Target: FlgD/Vpr Ig-like domain-containing protein, from bacteria.

Target sequence: MKTATTPVDNLRIQEGASAITQTDFTPNTFRLFDNFPNPFNPTTLIRFQVPGTSHVQLKIYNSLGQEVRTLVNRNQAAGTQSVVWDGRNNAGNSVASGIYYYRLQAGNFVQVKKMMLLR

Starting minibinder sequence: QSEEEEEEEMRRLGRIMVRILLARLRDLSPRERRRRLRIKRRQFRRPAADPEDPELSVFARAALALLDAAQ

Structure prediction before any mutation:
Amino acid sequence: MKTATTPVDNLRIQEGASAITQTDFTPNTFRLFDNFPNPFNPTTLIRFQVPGTSHVQLKIYNSLGQEVRTLVNRNQAAGTQSVVWDGRNNAGNSVASGIYYYRLQAGNFVQVKKMMLLR
Amino acid sequence: QSEEEEEEEMRRLGRIMVRILLARLRDLSPRERRRRLRIKRRQFRRPAADPEDPELSVFARAALALLDAAQ
Repeated sequence: MKTATTPVDNLRIQEGASAITQTDFTPNTFRLFDNFPNPFNPTTLIRFQVPGTSHVQLKIYNSLGQEVRTLVNRNQAAGTQSVVWDGRNNAGNSVASGIYYYRLQAGNFVQVKKMMLLR
Repeated sequence: QSEEEEEEEMRRLGRIMVRILLARLRDLSPRERRRRLRIKRRQFRRPAADPEDPELSVFARAALALLDAAQ
């Protein structure tokens, strides 16, 4: 029956207050947001959505397709996640002004967006 | 993760962004520093007031608060 007291009952059985957050705030899909600000100097916020716990890679590439930085490489819970890129490569060195790409990968999901660093 | 914890993380990220910016501005002339700060305040004002993206708004408001304190 739809009075689906069942979903609420199941949530109460597992955990008290935390049981509602997954149902109410779980996004339906993966999503990669436009970074903010863009252009940036030297910091930008990158956000993405995860619909269920997934292993996520978020990497920065330069215009030649070379990896510049790995910002995320771990399991992520469902929800919207955020990270700041400070314009430095994996070695900790500042990178040059130019076009960069940020790529989100989780299983079969892949999305790439472009951003502009203007020192 | 509660909504309050997510908001605190966004505030933390906003403050981190501004602290990195302020560190990079230390070596600039006072005139160039003021110009750069004015541009940044302008960039953050719109998302700070955007009802359609509350997470970015929380981030932007925290950044603006720290920018204003640095005046």

All structures and outcomes here come from computer prediction, and real binding may differ.

## Round 1: position 17

Here swapping the binder's methionine 17 to leucine lowers predicted binding relative to the starting design, the initial reference. Met17, in helix 1, lies across the target's Pro37, Thr43, Thr44, Leu45 and Val84. Leucine keeps only the threonines, adding a backbone hydrogen bond to Thr43, while binder Phe44 reaches Pro37. The branched side chain may fit less easily than flexible methionine. The swap is dropped.

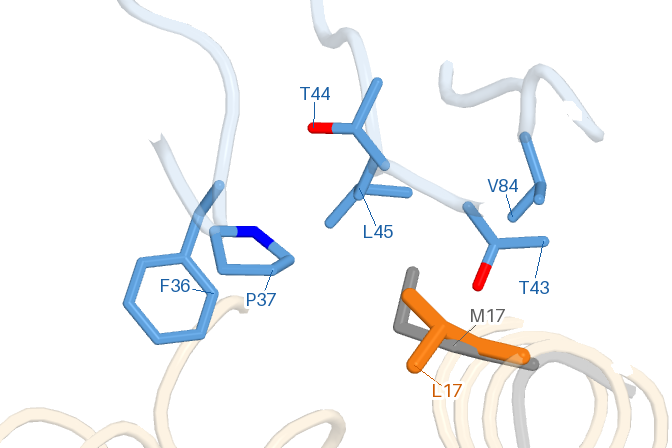
Methionine 17 to leucine near target Pro37, Thr43 and Leu45, with the old side chain gray, the new one orange and target residues blue. Dashes in these pictures mark polar contacts in a single prediction; some don't hold up in repeat predictions, and the text doesn't count them.

## Round 2: position 13

Summary for leucine 13 to phenylalanine: a predicted setback. Leu13, also in helix 1, rests against the target's strand residues Ser82 and Val84. Phenylalanine retains only Ser82 and the binder shifts, suggesting that a rigid ring is awkward here. Leucine stays.

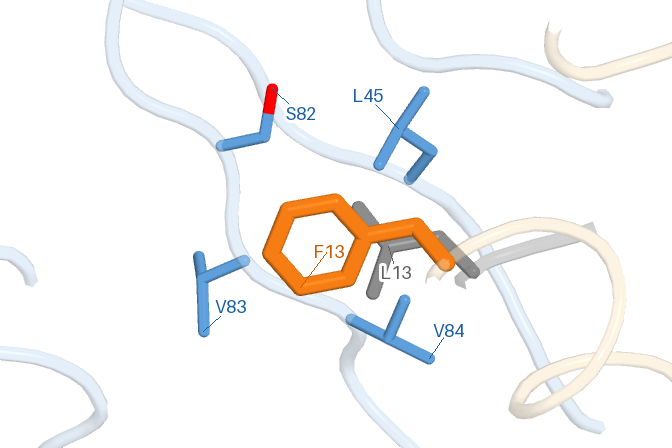
Leucine 13 to phenylalanine beside target Ser82 and Val84.

## Round 3: position 17

For the binder carrying methionine 17 to threonine, modelled association is on par with the reference. Threonine only grazes the target's Thr43 and Val84, so methionine's broad contact apparently brings little net benefit. The reference is unchanged.

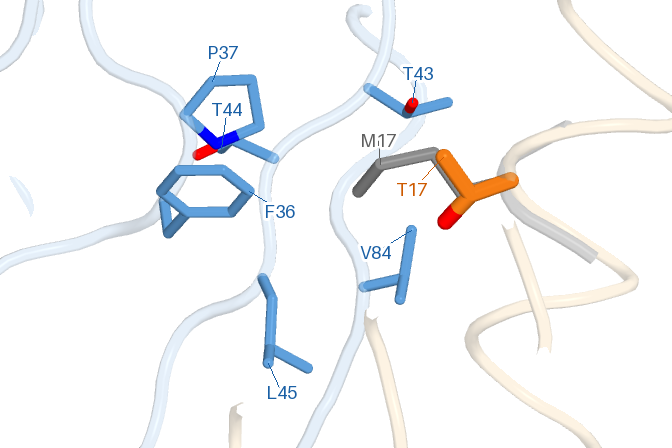
Methionine 17 to threonine near target Thr43 and Val84.

## Round 4: positions 10, 20 and 44

Swapping methionine 10 to glutamine, isoleucine 20 to threonine and phenylalanine 44 to tyrosine renders the binder less potent in the prediction. Gln10 exchanges faint contact with the target's Leu45, Arg47 and Ser82 for a hydrogen bond to Ser82. Binder positions 20 and 44 still meet target Thr43 and Phe36, respectively. The contacts reveal no clear culprit, and the set is dropped.

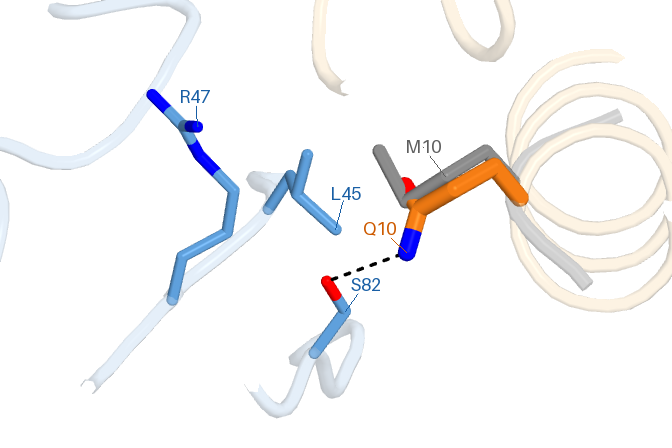
Methionine 10 to glutamine near target Leu45, Arg47 and Ser82.

## Round 5: position 47

Put simply, proline 47 to tryptophan is expected to make the binder stick far less tightly. Pro47, in helix 2, sits against the target's Phe36. With tryptophan, the binder cannot be placed reliably, perhaps because the large indole does not fit where the compact proline ring does. Proline stays.

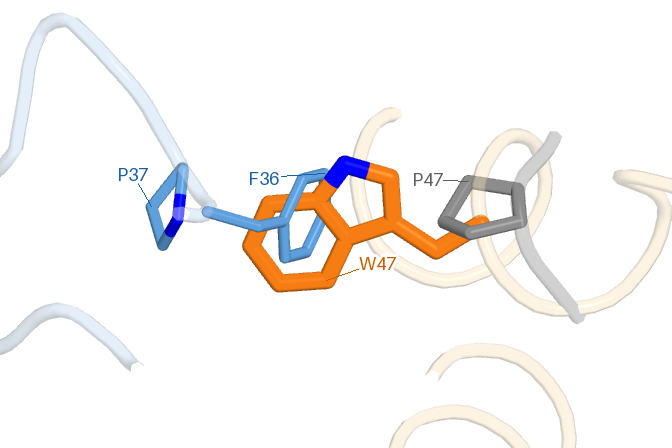
Proline 47 to tryptophan near target Phe36 and Pro37, with the variant overlaid on the earlier pose.

## Round 6: position 1

Glutamine 1 to lysine appears inconsequential for predicted binding. The binder's terminal glutamine has no consistent partner, whereas lysine hydrogen-bonds to the target's Gln81. An exposed bond at a mobile chain end probably offers little over bonding to water. The swap is not kept.

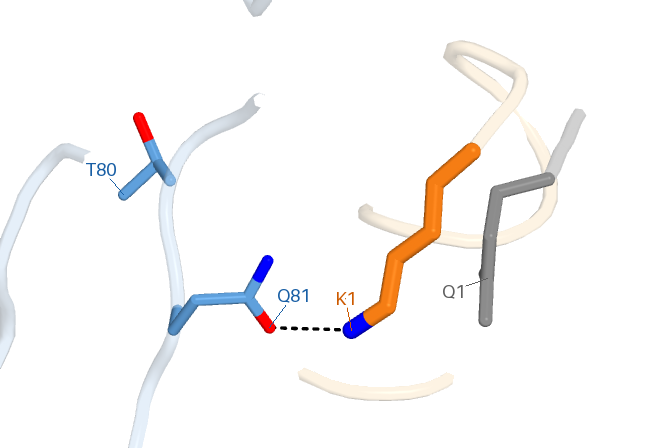
Glutamine 1 to lysine near target Thr80 and Gln81.

## Round 7: position 17

Here methionine 17 to alanine greatly raises predicted binding. Alanine gives up methionine's side-chain contacts and makes a backbone hydrogen bond to the target's Thr43. Further along helix 1, Ile20 now reaches target Asp86, and Leu21 reaches target Pro42.

Leucine makes that hydrogen bond too, so the bond alone cannot explain the gain. More likely, a very small side chain lets the helix settle against the target in a way that methionine, leucine and threonine do not. This design becomes the reference.

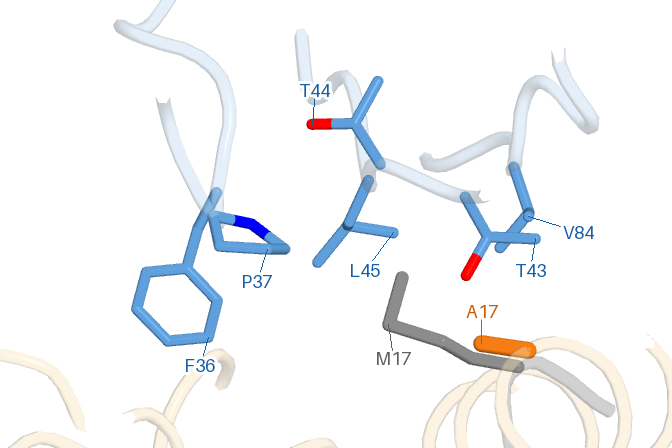
Methionine 17 to alanine near target Pro37, Thr43, Leu45 and Val84.

## Round 8: position 13

Summary for leucine 13 to phenylalanine, now alongside Ala17: a large predicted setback. This time the ring retains both of leucine's target partners, Ser82 and Val84, so the contacts do not explain the loss. Together with round 2, it suggests a poor shape match. Leucine stays.

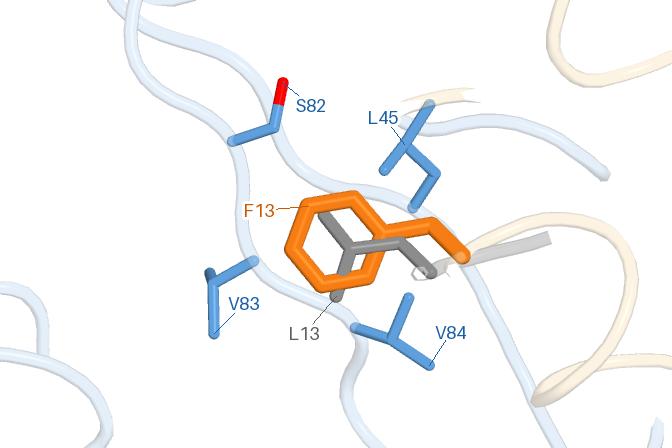
Leucine 13 to phenylalanine against target Ser82 and Val84.

## Round 9: position 13

For the binder carrying leucine 13 to glycine, modelled association is strongly disfavored relative to the reference, and no dependable binding position emerges. Glycine leaves no side chain to cover the target's Ser82 and Val84, and it tends to loosen helices. Either effect could contribute. The swap is dropped.

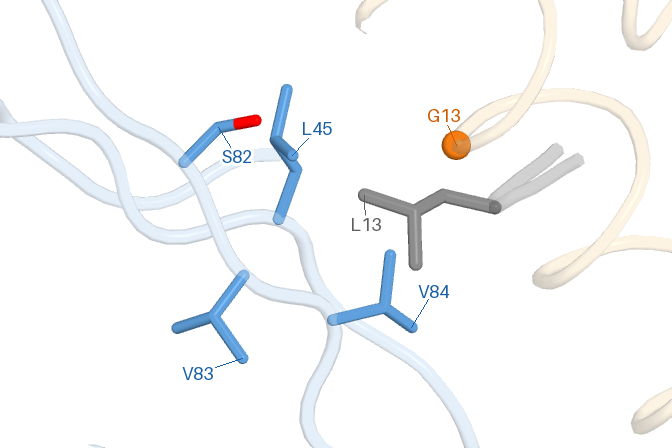
Leucine 13 to glycine near target Ser82 and Val84.

## Round 10: position 44

Phenylalanine 44 to tyrosine renders the binder more potent in the prediction. This helix 2 ring keeps its contact with the target's Phe36 and extends to Pro37, while binder Arg24 gains a hydrogen bond to target Ser94. Aromatic rings pair well with both phenylalanine and proline, which may account for the gain. The swap also belongs to round 4's set, showing how a group can mask a useful change, though that round lacks Ala17. The Tyr44 design is the new reference.

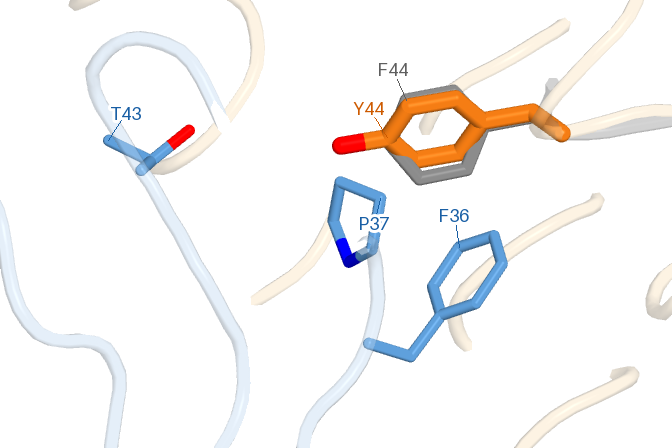
Phenylalanine 44 to tyrosine beside target Phe36 and Pro37.

## Round 11: position 20

Put simply, isoleucine 20 to threonine is expected to make the binder stick less tightly. The shorter, more polar side chain keeps the target's Thr43 but loses Asp86. Binder Arg24 also gives up its bond to target Ser94 and lies against the like-charged Arg88. Both changes may cost something in this setting, and the swap is not kept.

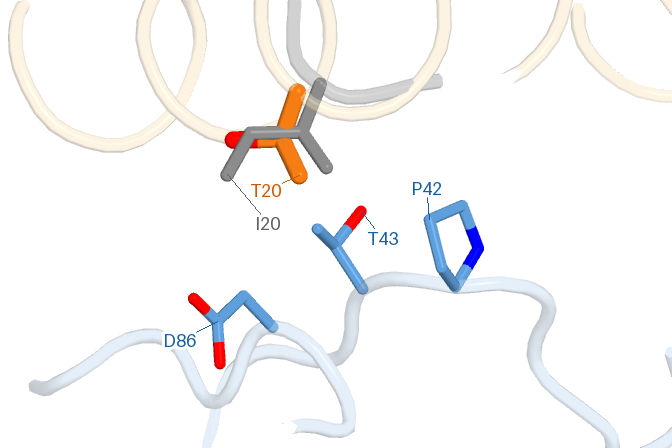
Isoleucine 20 to threonine near target Thr43 and Asp86.

## Round 12: positions 13, 47 and 55

Combining leucine 13 to isoleucine, proline 47 to valine and glutamate 55 to aspartate appears highly detrimental to predicted binding. Ile13 keeps the target's Ser82 but loses Val84, and Val47 still meets target Phe36. In helix 3, Glu55 forms a salt bridge with target Arg47 and touches Thr80, whereas the shorter aspartate only brushes Arg47.

Binder Ala17 loses its hydrogen bond and Leu21 leaves target Pro42, although Ile20 gains target Val84. Binder Arg24 and Arg36 sit near target Arg88 and Arg119, respectively, where repulsion is possible. No single swap can be blamed, and all are dropped.

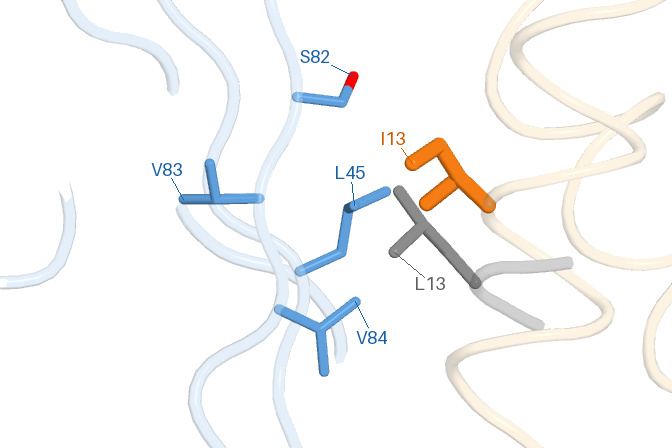
Leucine 13 to isoleucine beside target Ser82 and Val84.

## Round 13: position 13

Here leucine 13 to lysine keeps predicted binding steady. Lysine still lies against the target's Val84 and hydrogen-bonds to both the side chain and backbone of Ser82, while binder Met10 settles against target Leu45. Its flexible carbon chain plausibly stands in for leucine, with the new bonds offsetting the cost of partly burying a charge. The reference retains leucine.

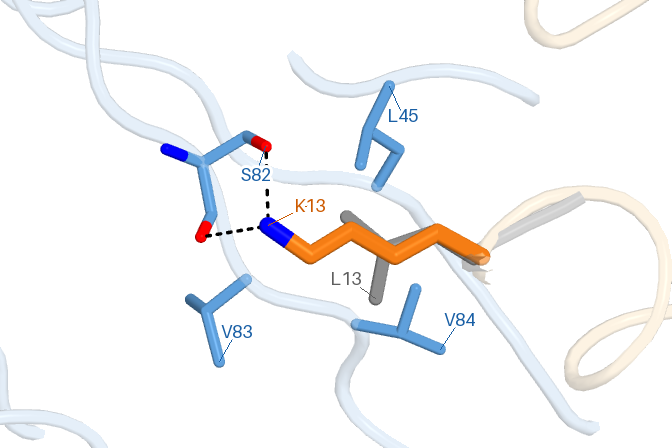
Leucine 13 to lysine beside target Ser82 and Val84.

## Round 14: position 59

Summary for phenylalanine 59 to tryptophan: a large predicted setback. Both rings reach from helix 3 to the target's Phe36 and Leu45. With tryptophan, however, binder Ala17 and Arg24 lose their hydrogen bonds to target Thr43 and Ser94. The extra bulk may disturb how helix 1 sits. Phenylalanine stays.

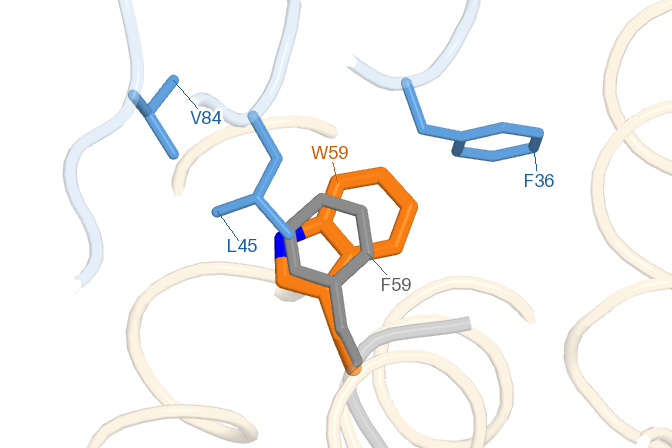
Phenylalanine 59 to tryptophan beside target Phe36 and Leu45.

## Round 15: position 59

For the binder carrying phenylalanine 59 to methionine, modelled association is much weaker than for the reference. Methionine keeps the target's Leu45 but loses Phe36, the binder shifts, and the same helix 1 hydrogen bonds disappear. Being hydrophobic seems insufficient here, with phenylalanine's size and flat shape both likely to matter. The swap is dropped.

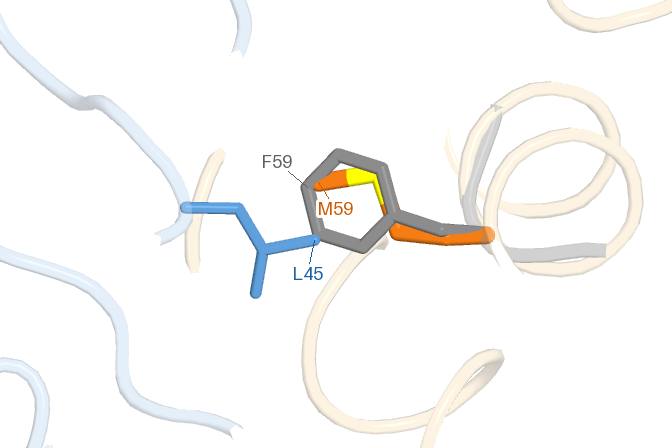
Phenylalanine 59 to methionine near target Leu45, with the old binder overlaid on the new pose.

## Round 16: position 56

Leucine 56 to alanine renders the binder far less potent in the prediction, leaving its placement uncertain. Leu56, in helix 3, is among the side chains surrounding the target's Phe36. A methyl group probably leaves a gap in that hydrophobic cluster. Leucine stays.

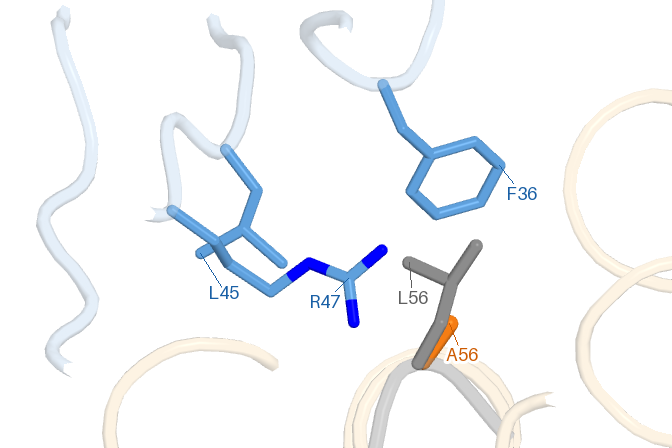
Leucine 56 to alanine near target Phe36, Leu45 and Arg47.

## Round 17: positions 13, 20 and 24

Put simply, leucine 13 to methionine, isoleucine 20 to methionine and arginine 24 to tyrosine together are expected to make the binder stick far less tightly. Met13 keeps the target's Val84 but loses Ser82, and Met20 retains target Thr43 and Asp86. Tyr24 stays against target Pro42 and removes a positive charge near Arg88 and Arg119. It touches and hydrogen-bonds to target Asn41, giving up the bond to Ser94.

The binder shifts and Ala17 loses its hydrogen bond, so a disturbed helix 1 may outweigh any relief from repulsion. The individual effects cannot be separated, and the set is dropped.

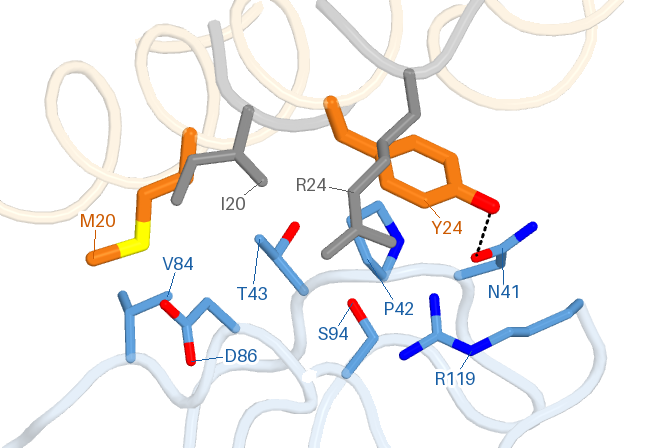
Arginine 24 to tyrosine and isoleucine 20 to methionine near target Asn41, Pro42, Thr43, Asp86 and Ser94.

## Round 18: positions 20, 21 and 43

Combining isoleucine 20 to threonine, leucine 21 to isoleucine and glutamine 43 to isoleucine appears beneficial to predicted binding. Thr20 again keeps the target's Thr43 and loses Asp86, while Ile21 preserves the contact with target Pro42. In helix 2, Gln43 touches target Pro37 and hydrogen-bonds to the backbone of Pro39. Ile43 trades that bond for nonpolar contact spanning Phe36 and Pro37.

Since Thr20 alone is unfavorable, the gain presumably comes from one or both isoleucines, or from the combination. All three swaps are carried forward.

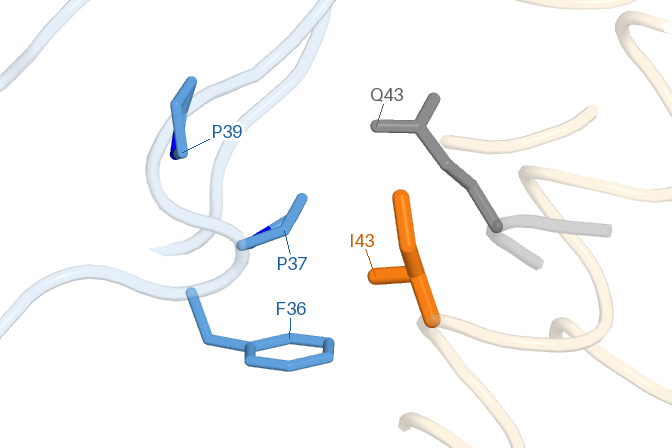
Glutamine 43 to isoleucine near target Phe36, Pro37 and Pro39.

## The resulting design

The round 18 design is the best overall, with a confidently modelled interface and far better predicted binding than the start. It carries Ala17, Thr20, Ile21, Ile43 and Tyr44.

Final sequence: QSEEEEEEEMRRLGRIAVRTILARLRDLSPRERRRRLRIKRRIYRRPAADPEDPELSVFARAALALLDAAQ

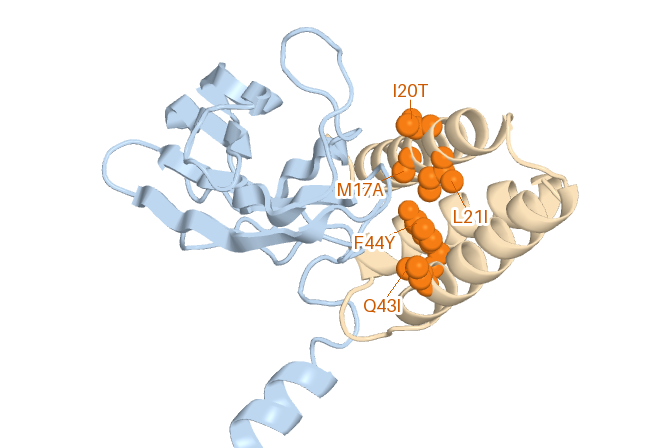
The whole final complex, with the target pale blue, the binder pale orange and side chains that differ from the start as orange spheres.

## What the target wants

The predictions favor a closely fitted nonpolar cluster over the target's Phe36, Pro37 and Leu45. The binder supplies it with Ile43, an aromatic at 44 (tyrosine over phenylalanine), compact Pro47, full-sized Leu56 and Phe59.

Along binder helix 1, they favor alanine at 17, with its backbone bond to target Thr43, and leucine or lysine at 13 against target Ser82 and Val84. Positions 20 and 21 cover target Thr43 and Pro42 with medium-sized side chains, though Thr20 is supported only in combination.

Polar contacts complete the modelled interface. Binder Asp53 and Glu55 pair with target Arg47, Lys40 bonds to the backbone of target Asn41, and Arg24 bonds to target Ser94 despite nearby positive charges. None of these is tested alone.

The predictions argue against tryptophan at binder positions 47 or 59, methionine at 59, alanine at 56, phenylalanine or glycine at 13, and anything larger than alanine among the residues tried at 17. Added contacts or hydrogen bonds do not reliably improve predicted binding, and the fit of each side chain seems to matter more.